Interviewer: The target is the BRCT domain of DNA ligase from Treponema pallidum: ETVHPLQGKSFYFSGASRSMNHKHAQEKVRALGGDVASSVTAQLDYLVFYSQSTRYRTACALGIQIISEETLHKLIATAQSPLHTDAHV

The starting binder is: MSPSERLLEYLNDQVSEFIMNLDQIGLRLVERLEAAGMDPADVTRISIAISATLDALDRALKREARRIASQ

Predicted structure:
């Protein structure tokens, strides 16, 4: 039985962790079974882009998928949907 | 939230802010090297070295934060 729709997915959140939206997004990802990564490595699935950084450059060099905050919110919304699925991002 | 958990959250937030600030300083170095015409592959290597070093520092400081909060 799967109750963790983001199980096995890791997300690195660039930018300040002090943003309320930033912290809420991290909490939602964790609640859905996703991993909030503390570093950018080749095993990272997503970097959530907020601003330029050396971590962003590293993610680009490693071929890590870069997603916007909007895309992340759509992924979260899709993962939170009941068994009825609509077209999402 | 227990006092220990509250302290750990505070320390982790402070470490994260410190590391983010250092990243921005490192990014300015990388940008100056680009503007100076350094080979893009070398700029990338420097940026990756900065990023990896900051990840290691972040881990070390958060390890100390956990030790402090557990006392």
């Amino acid at each position: 039985e799967t109750v963790h729709p983001l199980q096995g997915k890791s997300f690195y959140f660039s930018g300040a962790s002090r943003s309320m939206n930033h912290k809420h997004a991290q909490e939602k990802v964790r609640a859905l079974g996703g991993d909030v990564a503390s570093s950018v490595t080749a095993q990272l699935d997503y970097l959530v882009f907020y601003s330029q950084s050396t971590r962003y450059r590293t993610a680009c060099a490693l071929g890590i998928q870069i997603i916007s905050e909007e895309t992340l919110h759509k992924l979260i919304a899709t993962a939170q949907s009941p068994l009825h699925t609509d077209a999402h991002v | 939230m227990s006092p220990s958990e509250r302290l750990l959250e505070y320390l982790n937030d402070q470490v994260s802010e410190f590391i983010m600030n250092l990243d921005q300083i490192g990014l300015r170095l990388v940008e100056r090297l680009e503007a100076a015409g350094m080979d893009p592959a070398d700029v990338t290597r420097i940026s990756i070295a900065i990023s990896a070093t900051l990840d290691a520092l972040d881990r070390a400081l958060k390890r100390e934060a956990r030790r402090i909060a557990s006392q």

Designer: All structures and outcomes here are computed, not measured, and real binding may differ.

Interviewer: The first step is E17I+D23E. Binder Glu17 pairs with target Arg18, while binder Asp23 touches target Ser53, hydrogen-bonds to Thr54 and pairs with Arg55. Would I regret ordering it?

Designer: Probably; predicted binding gets much worse. No reliable bound arrangement emerges. Both edits may disturb charge pairs, but their effects can't be separated.

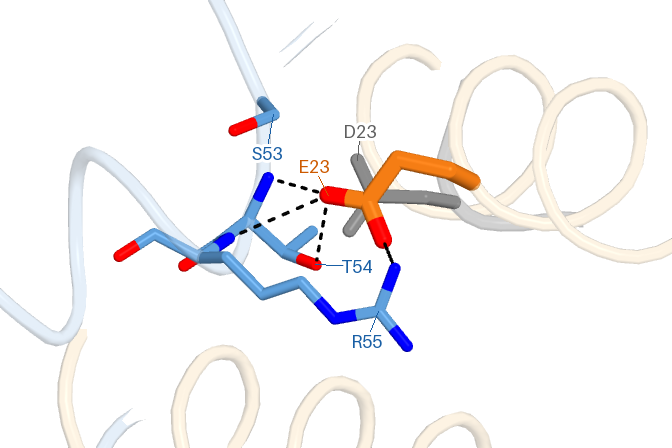
D23E beside target Ser53, Thr54 and Arg55, with the old side chain gray, the new one orange and target residues blue. These views use one predicted model apiece and draw its polar contacts as dashes; the description keeps to bonds found in a majority of the models.

Interviewer: Binder Ser51 rests against target Thr54 and Arg55 and hydrogen-bonds to Thr58. Is D23E+S51D an upgrade or a downgrade?

Designer: A large predicted downgrade. Both new acids form salt bridges with target Arg55, so the contacts don't readily explain it. Perhaps they crowd the site.

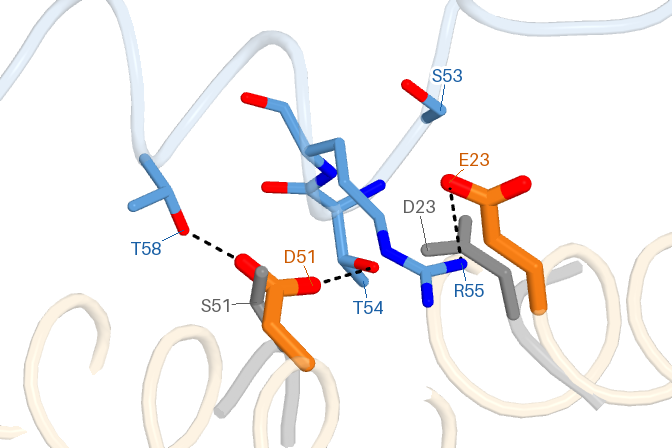
D23E+S51D with target Ser53, Thr54, Arg55 and Thr58.

Interviewer: Binder Ser47 only grazes target Thr54, Arg57 and Thr58. Is S47W likely to make the binder stickier?

Designer: No, predicted binding is about unchanged. Tryptophan lies against target Arg57 and Thr58, but binder Val30 loses its Arg57 contact, possibly cancelling the gain.

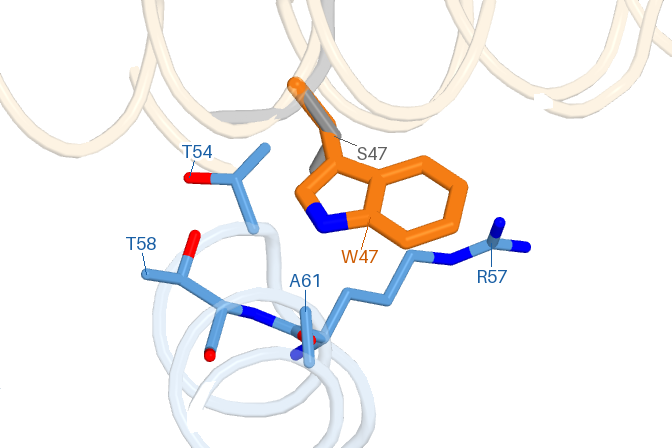
S47W with target Thr54, Arg57, Thr58 and Ala61.

Interviewer: What consequence does S51N have, replacing the serine bonded to target Thr58?

Designer: Essentially none is predicted. Asparagine hydrogen-bonds to target Arg55 instead, and binder Ile48 leaves target Thr58, which looks like an even trade.

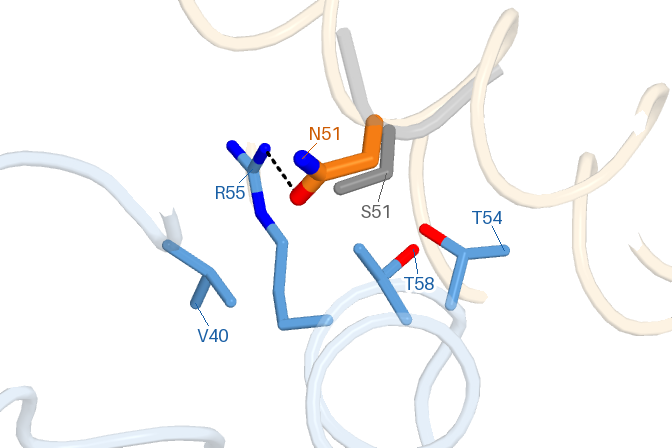
S51N with target Val40, Thr54, Arg55 and Thr58.

Interviewer: Binder Ile48 leans on target Thr58. Would I regret ordering I48S?

Designer: Not really; modelled binding holds steady. Serine hardly reaches target Thr58, and binder Ser51 loses its hydrogen bond there, suggesting neither contact is essential.

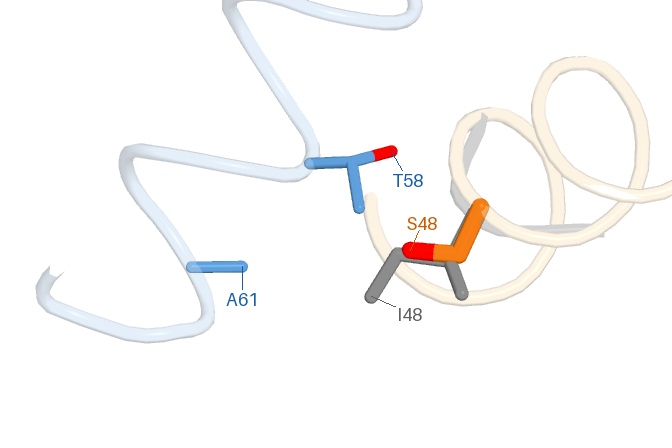
I48S with target Thr58 and Ala61.

Interviewer: Binder Ile50 sits against target Thr54. Is I50R an upgrade or a downgrade?

Designer: A severe downgrade in the prediction, with no dependable complex. A long, positive side chain probably fits poorly near target Arg55 and Arg57.

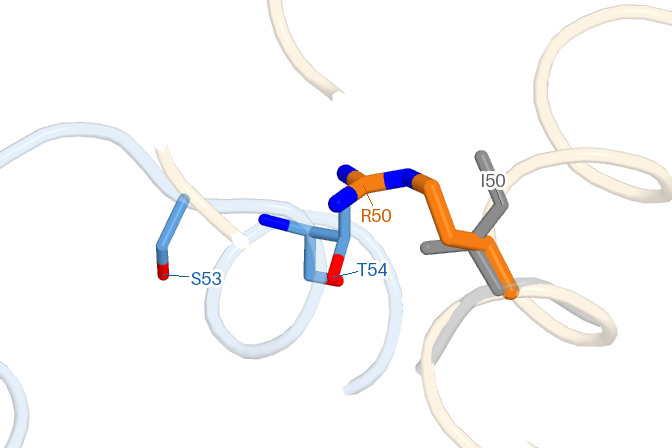
I50R laid onto the earlier design's pose, with target Ser53 and Thr54.

Interviewer: S51D+L57I changes the serine beside target Arg55, plus binder Leu57, which has no lasting target contact. Is it likely to be stickier?

Designer: No, it's predicted to be less sticky. The aspartate pairs with target Arg55, but contacts from binder Ile48 to target Thr58 and binder Asp55 to target Ser39 disappear. Either edit could be responsible.

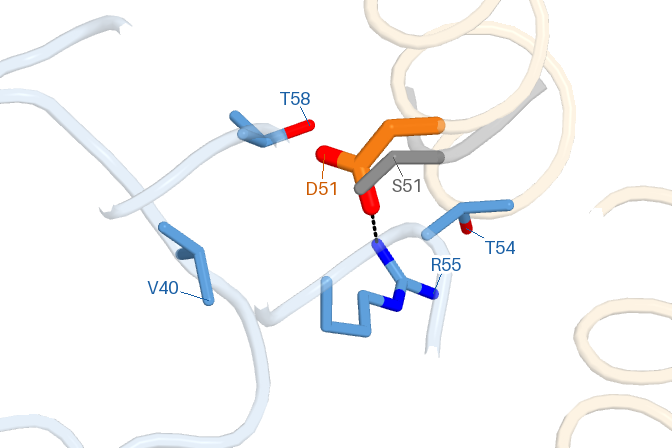
S51D with target Val40, Thr54, Arg55 and Thr58.

Interviewer: Binder Gln24 hydrogen-bonds to the backbone of target Gln52. What does Q24T do to binding?

Designer: Next to nothing, as modelled. Threonine makes no persistent contact, so that bond seems dispensable. The starting design remains the current lead.

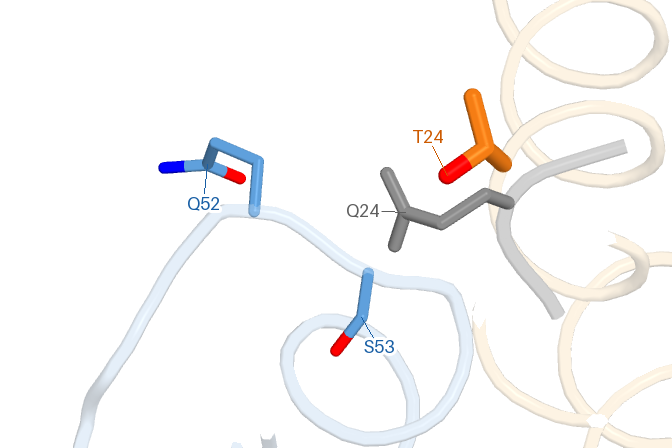
Q24T with target Gln52 and Ser53.

Interviewer: Binder Ser2, in a loop, has no stable target contact, and binder Met20, in the first helix, touches target Gly15. Would I regret ordering S2T+M20D?

Designer: No, predicted binding improves, and this becomes the current lead. Binder Asp20 forms a salt bridge with target Arg18, while binder Thr2 stays unengaged. Charge matching is a plausible reason, though neither edit appears alone.

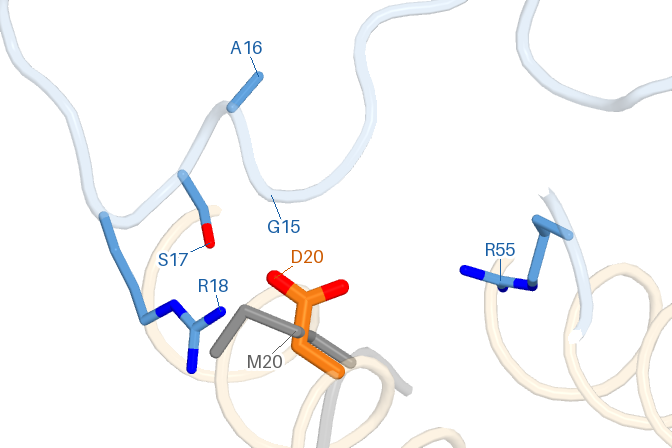
M20D with target Gly15, Ala16, Ser17, Arg18 and Arg55.

Interviewer: Binder Glu9 pairs with target Lys23, and binder Ile50 touches target Thr54. Is E9Y+I50L an upgrade or a downgrade?

Designer: A predicted downgrade. Tyrosine gives up the salt bridge and leucine only brushes target Thr54. Either loss may outweigh a new hydrogen bond from binder Asp55 to target Tyr12.

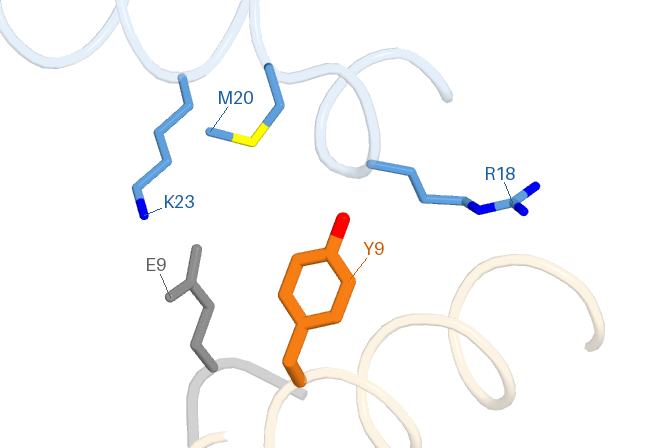
E9Y with target Arg18, Met20 and Lys23.

Interviewer: Binder Val30 lies by target Arg57. Is V30N likely to make the binder stickier?

Designer: No, it's expected to be less sticky. Asparagine just skims target Thr54 and Arg57; a nonpolar side chain may better suit their carbon atoms.

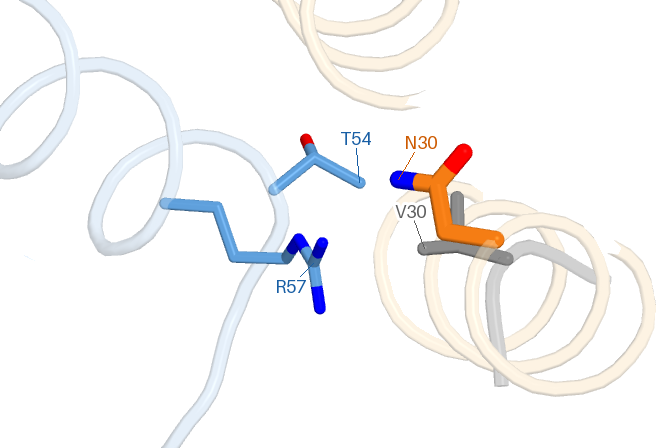
V30N with target Thr54 and Arg57.

Interviewer: Binder Asp23 hydrogen-bonds to the backbone of target Thr54 and Arg55 and pairs with that arginine. What consequence does D23N have?

Designer: Predicted binding becomes far weaker, with no convincing placement. Asparagine has a similar shape but no charge, so the negative charge probably matters here, where a target helix begins and exposes its backbone NH groups.

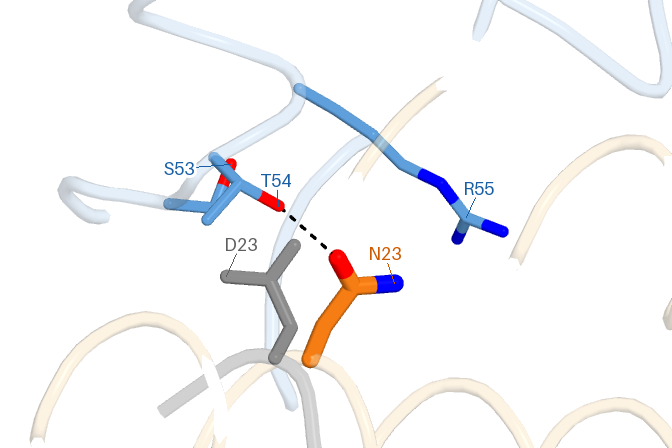
D23N with target Ser53, Thr54 and Arg55.

Interviewer: Binder Asn21 has no consistent contact with the target. Is N21D something I'd regret ordering?

Designer: No, it improves predicted binding and joins the current lead. Binder Asp21 pairs with target Arg18, and binder Asp20 gains hydrogen bonds to target Ser17. The two acids seem to share the work of holding this loop.

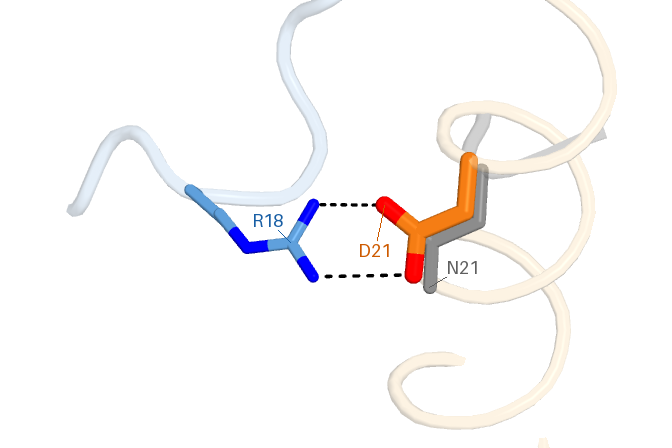
N21D with target Arg18.

Interviewer: S51Y replaces the serine nestled against target Thr54, Arg55 and Thr58. Upgrade or downgrade?

Designer: A downgrade, as computed. Tyrosine reaches target Val40, but binder Asp20 loses contacts with target Ser17, and binder Asp21 loses target Arg18. The bulky ring may shift the binder away from that loop.

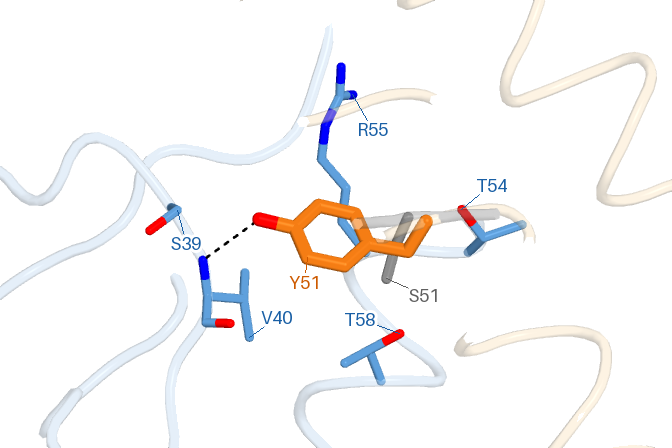
S51Y with target Ser39, Val40, Thr54, Arg55 and Thr58.

Interviewer: D23G removes the side chain that meets target Ser53, Thr54 and Arg55. Is it likely to be stickier?

Designer: No, it's predicted to be far less sticky, and no trustworthy complex emerges. Glycine can supply neither the charge nor the side-chain hydrogen bonds, which again points to aspartate as an anchor.

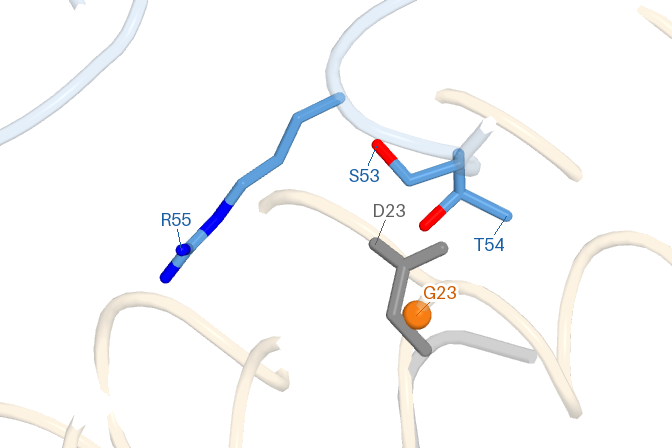
D23G with target Ser53, Thr54 and Arg55.

Interviewer: Binder Gly26 grazes target Thr54, and binder Ser51 bonds to target Thr58. What consequence does G26N+S51D have?

Designer: Modelled binding weakens. Asparagine adds little contact. The aspartate hydrogen-bonds to target Thr54 and Arg55, but binder Ile50 and Asp20 lose their respective contacts with them. Every pair containing S51D fares worse, which casts suspicion on it without isolating it.

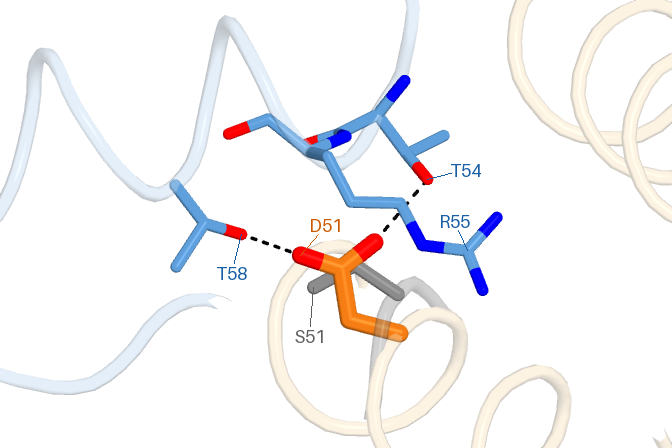
S51D with target Thr54, Arg55 and Thr58.

Interviewer: Binder Glu17 pairs with target Arg18, and binder Ile19 brushes target Arg55. Would I regret ordering E17P+I19L?

Designer: Probably; predicted binding gets worse. Proline forfeits the salt bridge, leucine makes no lasting contact, and binder Asp20 stops pairing with target Arg55. Proline may also distort the first helix, though the blame can't be divided.

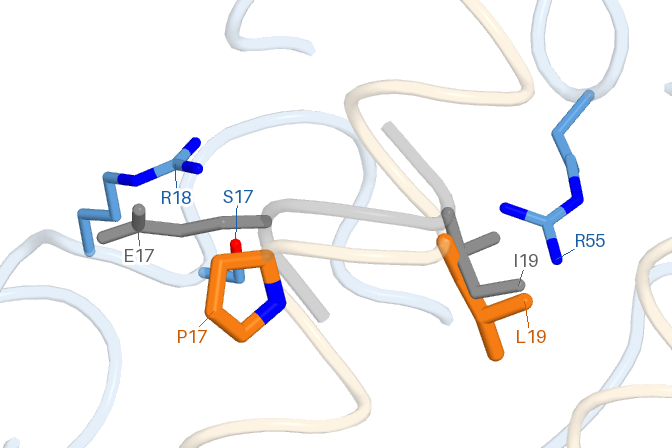
E17P+I19L with target Ser17, Arg18 and Arg55.

Interviewer: S47T changes the second-helix serine that scarcely reaches target Thr54, Arg57 and Thr58. Upgrade or downgrade?

Designer: A predicted upgrade, and it's kept. Threonine settles against target Thr54 and Arg57, while binder Asp23 gains a hydrogen bond to the backbone of target Arg55, and binder Asp55 one to target Tyr12. The extra methyl group probably fills a small gap.

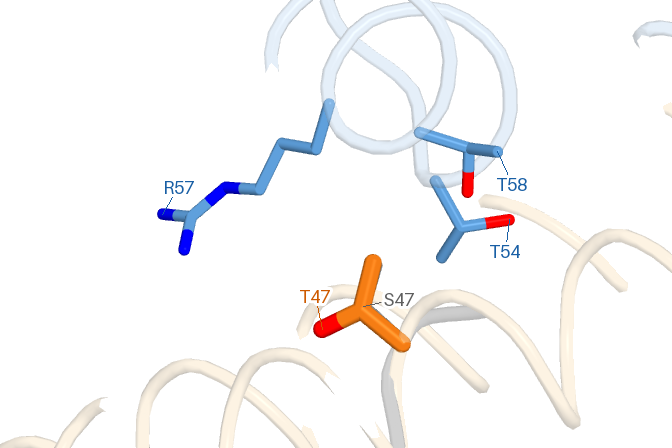
S47T with target Thr54, Arg57 and Thr58.

Interviewer: Which design comes out best overall?

Designer: The one carrying S2T+M20D+N21D+S47T, predicted to bind far better than the start: MTPSERLLEYLNDQVSEFIDDLDQIGLRLVERLEAAGMDPADVTRITIAISATLDALDRALKREARRIASQ

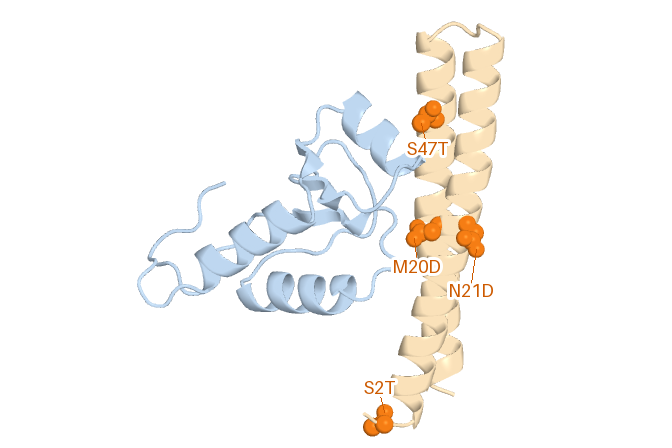
The whole final complex, with the target pale blue, the binder pale orange and side chains that differ from the start as orange spheres.

Interviewer: So what does this target want from a binder?

Designer: The predictions favor an acidic first helix facing the target's positive charges. Binder Asp23 appears central, holding target Thr54 and Arg55. Binder Glu17 and Asp21 pair with target Arg18, binder Asp20 engages target Ser17 and Arg55, and binder Glu9 and Asp13 meet target Lys23.

Around target Thr54 and Arg57, they favor snug packing from binder Leu27, Thr47 and Ile50, with nonpolar Val30 nearby. Binder position 51 suits a small, neutral, polar residue such as serine or asparagine, while positions 24 and 48 tolerate smaller side chains.

They argue against replacing binder Asp23, putting arginine at 50, asparagine at 30 or tyrosine at 51, and, less certainly, aspartate at 51 or proline at 17. An added contact seems to help only when the existing anchors stay in place.